Nanobody recognition of a PPOX class F420-dependent oxidoreductase

Target, an oxidoreductase sequence from Microbacteriaceae: MAETDAKIVAAGAAIILQTQKRDGSWVATPVTPTLTGERILLLTAANSGKAKRIRNFPGVKVAAGTNSGKTTGPERLATARRLEGPDAEAGLSLIRKKHPVVFGVIIRMRYKITKLEPAVFELSDIRAAA

Starting nanobody: QVQLAESGGGLVQAGGSLRLSCAASGRTSSLSAMGWFRQAPGKERDFVAGIIWSSGSTYYADSVKGRFTITRDNYKNTLYLQMDSLKPEDTAVYYCKGIRIRLDDFLIISVWGQGTLVTVSS

Structure prediction before any mutation:
């Protein structure tokens, strides 16, 4: 029985997320994943480059990797969708469950102090490249 | 670069107490928070307690509330876990964890200690 694509992609300290620029080239950045059931939730800053690129081009490439950006697992294709409103609040709550002490309180404090807005994305349609 | 070293583990009777210490060294000003986790044989690491390094705000797992107290000493860069009213189910390897949260993208960067064994006998 093969391990699910979600477990494969979320196996490392980070997901190496490739997001596409308007010129068609790809930018690889690490992002902290939260695997809950079969769902992969990603947290980043709303004004980050990766968040802006996903808004333009939601098709992404993902692989397990390190916080320094090194890929350690097989690459998959996926769709990234920013969660909004109640879905974003539910997503933050699930992420807080997995990172209880640090994530929920520190993110909320830094958001209020630094005006840095969190953005929650969900990966879907995770699949091998054709 | 942050290094963490736990100490204070050992064997204790049920109902007894222990105090764990975690000395942080290196670039400790980069830490956002620290905490304690534990891993019993055959189980995953579970959260025990945590503290936000700058503010001192504390958080506890439900299973340890009222029995365990997390504290910090900013002068010594040391985290403590006072464990009272210990039960056999508290038997585990206890790990100190430090994290830095990168604010421009919320990447969570973790460092772990090597662990200290606590055995609570009935």

The site on the target included a largely hydrophobic loop and helical stretch from Lys98 to Arg110, the segments Pro30–Thr32, Leu43–Ala45 and Leu116–Pro118, and the polar Lys50 and Asn67. Numbering is sequential along each chain and follows no antibody scheme. All structures and changes in binding were computed, not measured. Each trial modified the best design so far, called the template, and was compared with it.

1. In p.Ser32His/p.Ile101Leu, the original CDR1 serine had no stable partner, while the CDR3 isoleucine rested on target Val102. The pair likely made the nanobody a tighter binder, according to the prediction, and entered the template. His32 reached target Val105 and Met109, and Leu101 lay against target Val105 and Ile106. Broader coverage of the hydrophobic helix probably helped, though neither substitution could be credited alone.

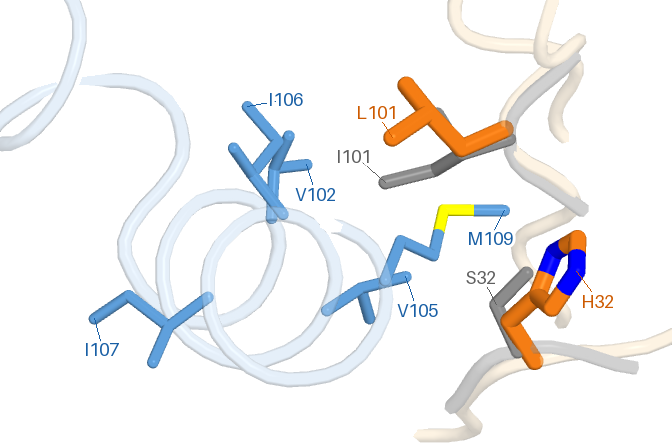
The p.Ser32His/p.Ile101Leu substitutions, with old side chains gray, new ones orange, and target Val102, Val105, Ile106, Ile107 and Met109 blue. The close-ups each come from a single predicted structure, whose polar contacts are dashed; some don't hold up in repeat predictions, and the text doesn't count them.

2. The CDR2 pair p.Gly50Arg/p.Ser54Tyr replaced small residues that grazed target Val101 and Arg108, respectively. The computed verdict for binding was impairment, and the template was kept. Arg50 pressed on target Val101 and Tyr54 hydrogen-bonded to target Arg108, but binder Ile52 and Ile108 lost their packing against target Val105 and His99. The added bulk may have unseated existing contacts.

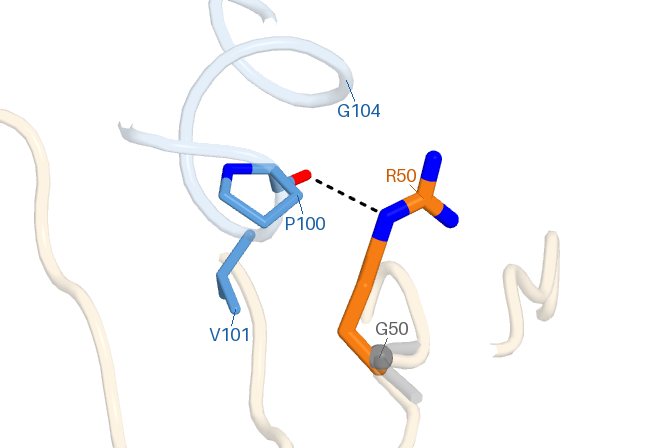
The p.Gly50Arg substitution beside target Pro100, Val101 and Gly104.

3. With p.Ile52Thr, a smaller, polar residue replaced a CDR2 isoleucine lying on target Gly104 and Val105. Predicted binding held, and the substitution was not adopted. Thr52 only brushed the helix, while binder Ala33 gained contact with target Val101, perhaps offsetting the loss.

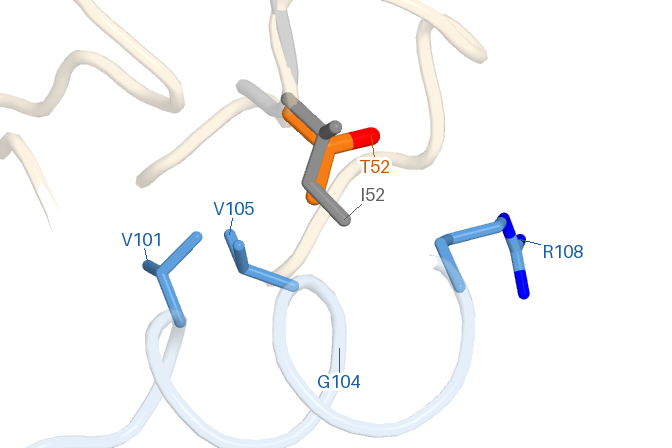
The p.Ile52Thr substitution with target Val101, Gly104, Val105 and Arg108.

4. In CDR3, p.Ile108Val shortened a residue that touched target Thr32, His99 and Val102 and made a backbone hydrogen bond to Thr32. The modelled interaction was essentially undisturbed, and the template stayed. Val108 lost target His99 but kept the other contacts and added a backbone bond to target Asn67. The small loss and gain may have balanced.

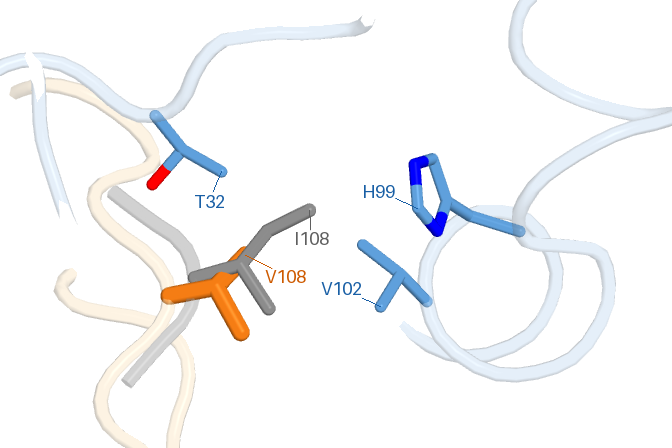
The p.Ile108Val substitution among target Thr32, His99 and Val102.

5. The substitution p.Arg102Asp reversed the charge of a CDR3 residue that skimmed target Pro30. It was predicted to make the nanobody a looser binder and was dropped. Asp102 found no lasting partner, and binder Asp105 lost its backbone hydrogen bond to target Thr44. This suggested an indirect effect on the shape of the loop.

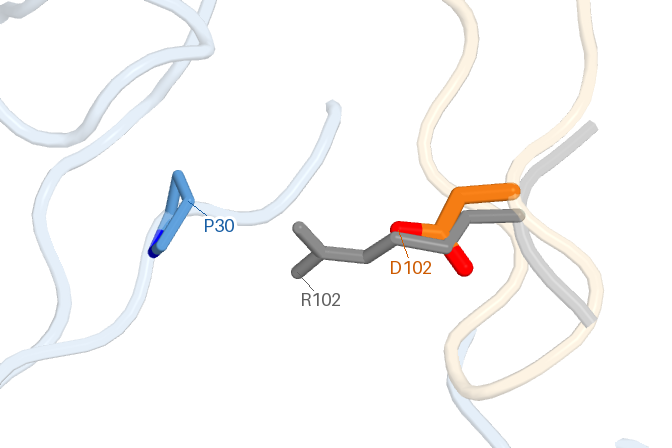
The p.Arg102Asp substitution near target Pro30.

6. In p.Leu107Ile, an isomer replaced the CDR3 leucine nestled against target Pro30, Val31, Thr32 and Asn67. The predicted verdict was severe impairment, so leucine remained. Ile107 retained only target Pro30 and Val31. Isoleucine branches closer to the backbone, and that shape probably fitted poorly despite its similar hydrophobicity.

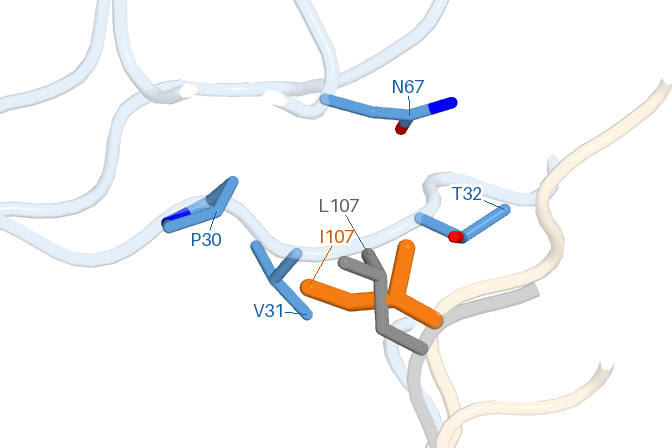
The p.Leu107Ile substitution with target Pro30, Val31, Thr32 and Asn67.

7. The substitution p.Leu101Asp put a carboxylate where the CDR3 leucine met target Val105 and Ile106. Computed binding worsened greatly, and the variant was discarded. It could not be placed reliably on the target, so its contacts were unknown. A plausible cause was the cost of stripping water from a charge against this nonpolar patch.

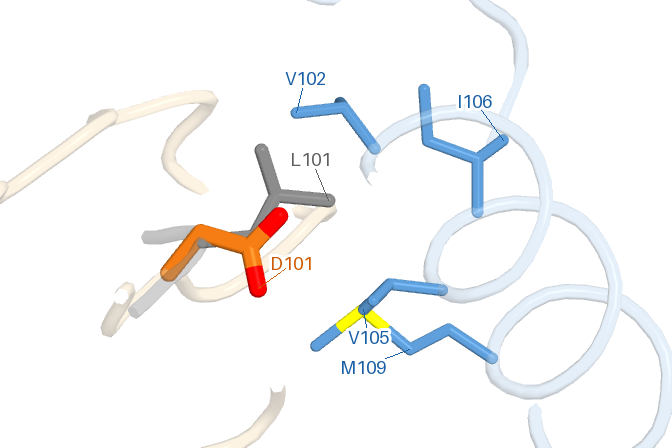
The p.Leu101Asp variant laid onto the template's pose, with target Val102, Val105, Ile106 and Met109.

8. In p.Gly50Val, a branched side chain was added to the CDR2 glycine that lightly touched target Val101. The modelled interaction was undermined, and glycine stayed. Val50 made only glancing contact with target Pro100. As with the earlier arginine, there may have been little room for a side chain, or the backbone may have needed glycine's flexibility.

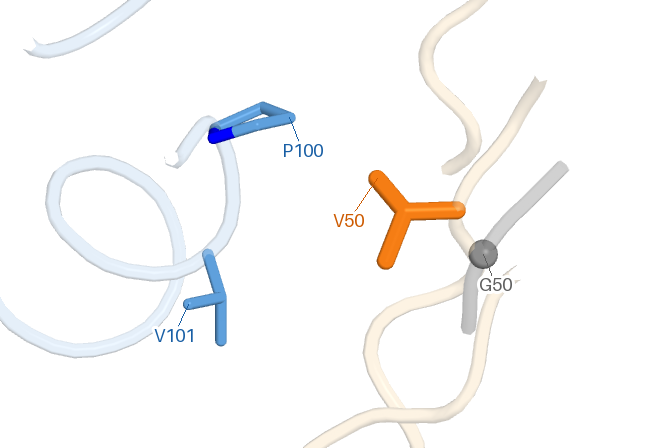
The p.Gly50Val substitution beside target Pro100 and Val101.

9. The substitution p.Ile99Asp introduced a charge at a CDR3 position resting on target Val102. It made the nanobody a tighter binder in the prediction and joined the template. Asp99 still touched target Val102, and binder Ala33 now settled against target Val101 and Val102. The smaller residue may have let CDR1 approach the helix, but the contacts revealed no role for the charge.

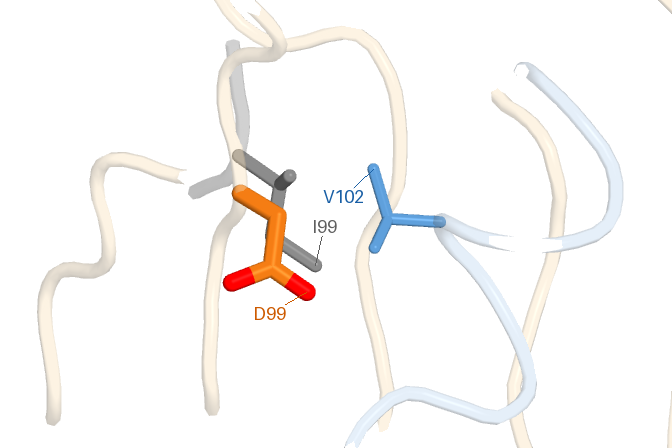
The p.Ile99Asp substitution next to target Val102.

10. With p.Leu107Tyr, an aromatic ring replaced the CDR3 leucine that contacted target Pro30, Val31, Thr32 and Asn67. The computed verdict was impairment, and the template was unchanged. Tyr107 covered target Pro30 to Thr32, reached Ala14 and hydrogen-bonded to Asn67, to which binder Ser110 also gained a backbone bond. However, binder Arg102 came close to target Lys50. Accommodating the ring may have shifted the loop, with repulsion between these positive charges outweighing the new bonds.

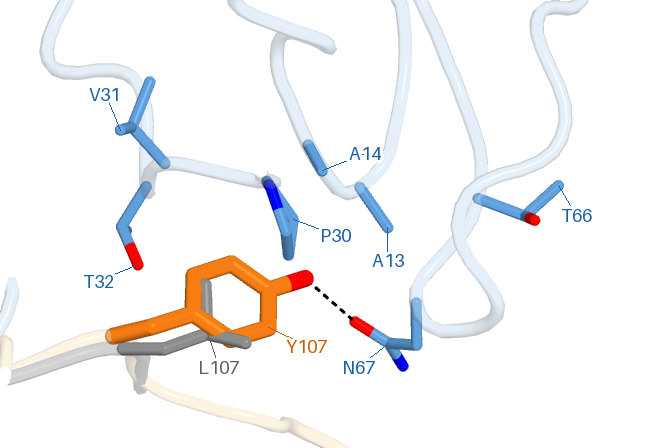
The p.Leu107Tyr substitution with target Ala14, Pro30, Val31, Thr32 and Asn67.

11. The pair p.Asp105Ala/p.Phe106Val trimmed neighbouring CDR3 residues. The aspartate had a salt bridge to target Lys50 and a backbone hydrogen bond to Thr44, while the phenylalanine sat among target Leu43–Ala45, Ile106 and Leu116–Pro118. Predicted binding worsened sharply, and neither substitution was kept. Ala105 lost the bridge and the bond, and Val106 reached only target Leu43–Ala45. Both the missing polar links and an underfilled pocket could have contributed.

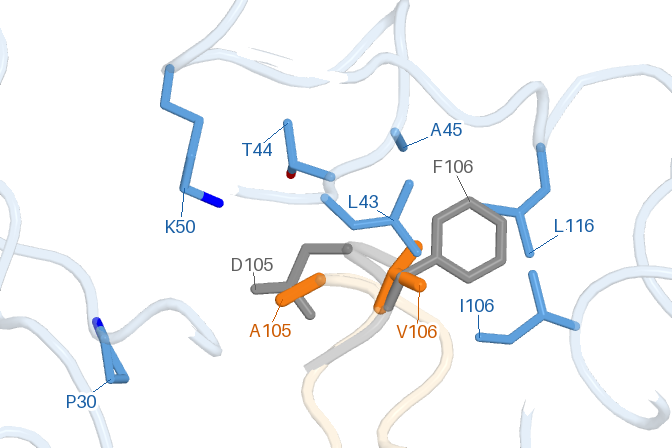
The p.Asp105Ala/p.Phe106Val substitutions with target Leu43, Thr44, Ala45, Lys50, Ile106 and Leu116.

12. In p.Phe106Trp/p.Ile108Phe, the same phenylalanine was enlarged along with the CDR3 isoleucine lying on target Thr32, His99 and Val102. The modelled interaction was badly undermined, and the pair was rejected. Trp106 kept most pocket contacts but lost target Glu117, Phe108 exchanged target His99 for Ile106, and binder Asp105 lost its backbone bond to target Thr44. One or both rings were probably too large for the loop to seat as before.

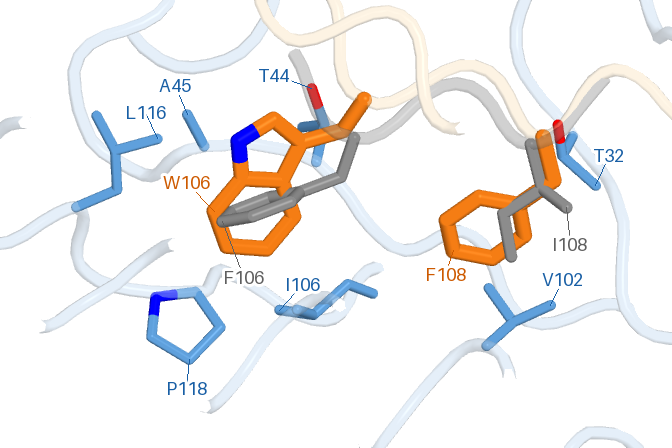
The p.Phe106Trp/p.Ile108Phe substitutions with target Thr32, Thr44, Val102, Ile106, Leu116 and Pro118.

13. The pair p.Tyr59Ile/p.Leu101Tyr changed a CDR2 tyrosine touching target Val101 and the CDR3 leucine on target Val105 and Ile106. The result was expected to be a tighter binder and became the template. Ile59 spanned target Val101 and Val105, while Tyr101 met target Val102, Ile106 and Ile107. Binder Ile52 moved from target Gly104 to Ile106, binder Phe106 reached target Ile107, and binder Lys97 hydrogen-bonded to the backbone of target Lys98. This repacking apparently outweighed the helix contacts lost by binder His32 and Ala33.

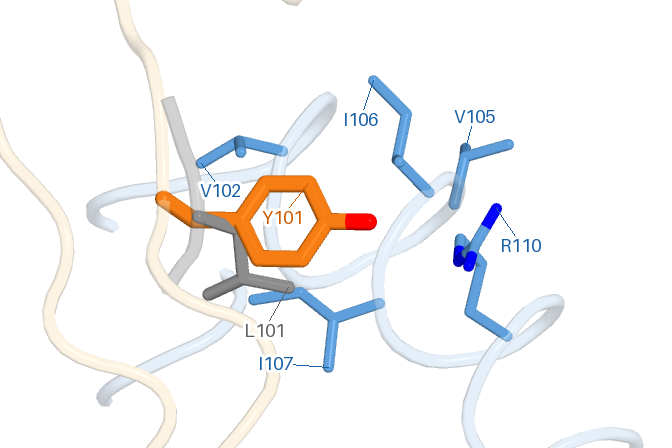
The p.Leu101Tyr substitution against target Val102, Val105, Ile106, Ile107 and Arg110.

14. In p.Trp53Val/p.Tyr101Leu, a CDR2 tryptophan with no persistent partner was replaced, and the tyrosine on target Val102, Ile106 and Ile107 reverted to leucine. The predicted verdict was no appreciable change, so the template stood. Val53 also lacked a partner, Leu101 returned to target Val105 and Ile106, and much of the preceding repacking reversed. Leucine and tyrosine thus seemed comparable here, which hinted, without proof, that binder Ile59 had contributed to the previous gain.

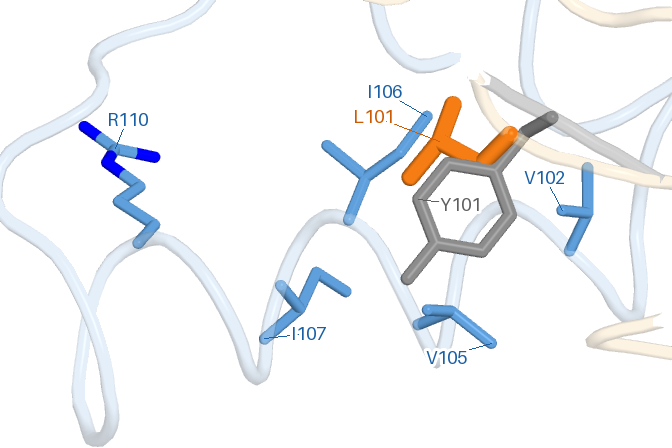
The p.Tyr101Leu substitution against target Val102, Val105, Ile106, Ile107 and Arg110.

15. The CDR3 pair p.Asp99Glu/p.Ile108Val lengthened the aspartate on target Val102 and shortened the isoleucine now touching target Thr32, Leu43, His99, Val102 and Ile107. Computed binding worsened, and the pair was set aside. Glu99 stayed on target Val102, while Val108 kept its backbone bond but packed only against target Val102 and Phe103. Target Lys98 gained a salt bridge with binder Glu44 but lost its bond to binder Lys97, and the bridge from binder Asp105 to target Lys50 disappeared. Since valine alone had been tolerated, glutamate was the likelier cause, although the template had changed in between.

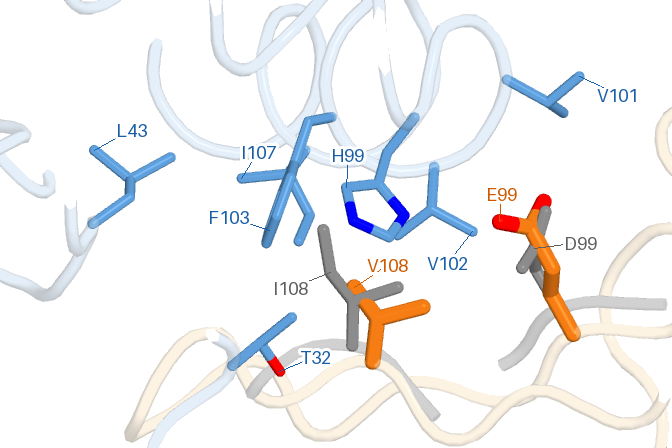
The p.Asp99Glu/p.Ile108Val substitutions with target Thr32, Leu43, His99, Val102, Phe103 and Ile107.

The best design came from trial 13 and carried p.Ser32His/p.Tyr59Ile/p.Ile99Asp/p.Ile101Tyr. It was predicted to bind far better than the starting nanobody, with a confidently modelled interface.

Its sequence was: QVQLAESGGGLVQAGGSLRLSCAASGRTSSLHAMGWFRQAPGKERDFVAGIIWSSGSTIYADSVKGRFTITRDNYKNTLYLQMDSLKPEDTAVYYCKGDRYRLDDFLIISVWGQGTLVTVSS

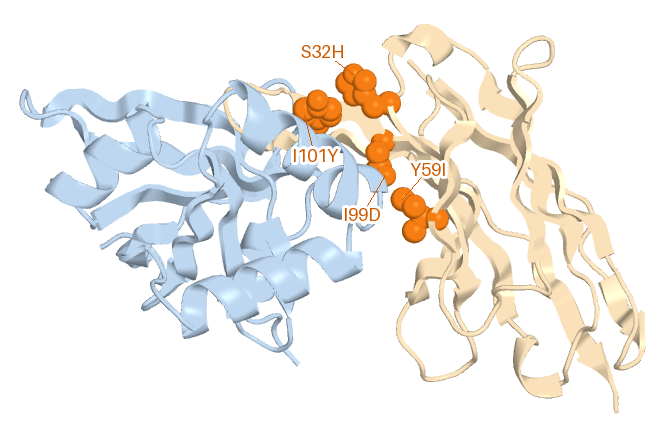
The whole final complex, with the target pale blue, the nanobody pale orange and side chains that differ from the start as orange spheres.

The predictions favored a binder whose CDR3 closely fitted the target's strands and adjoining loops. Binder Asp105 paired with target Lys50, Phe106 filled the pocket between target Leu43 and Pro118, Leu107 covered target Pro30 to Thr32, and a medium-sized aliphatic residue at 108 reached the helix. Backbone hydrogen bonds to target Thr32 and Thr44 secured this segment. Facing the hydrophobic helix, the preferred binder had leucine or tyrosine at 101, a short aspartate at 99 and glycine at 50, while His32 and Ile59 were favored only as members of pairs. Framework Phe37 and Phe47 covered target Pro100 but were never varied.

The predictions argued against aspartate at binder positions 101 and 102, bulk at 50, isoleucine or tyrosine at 107, trimming 105 and 106 together, and enlarging 106 and 108 together. Added contacts were generally a poor trade when they disturbed the seating of CDR3.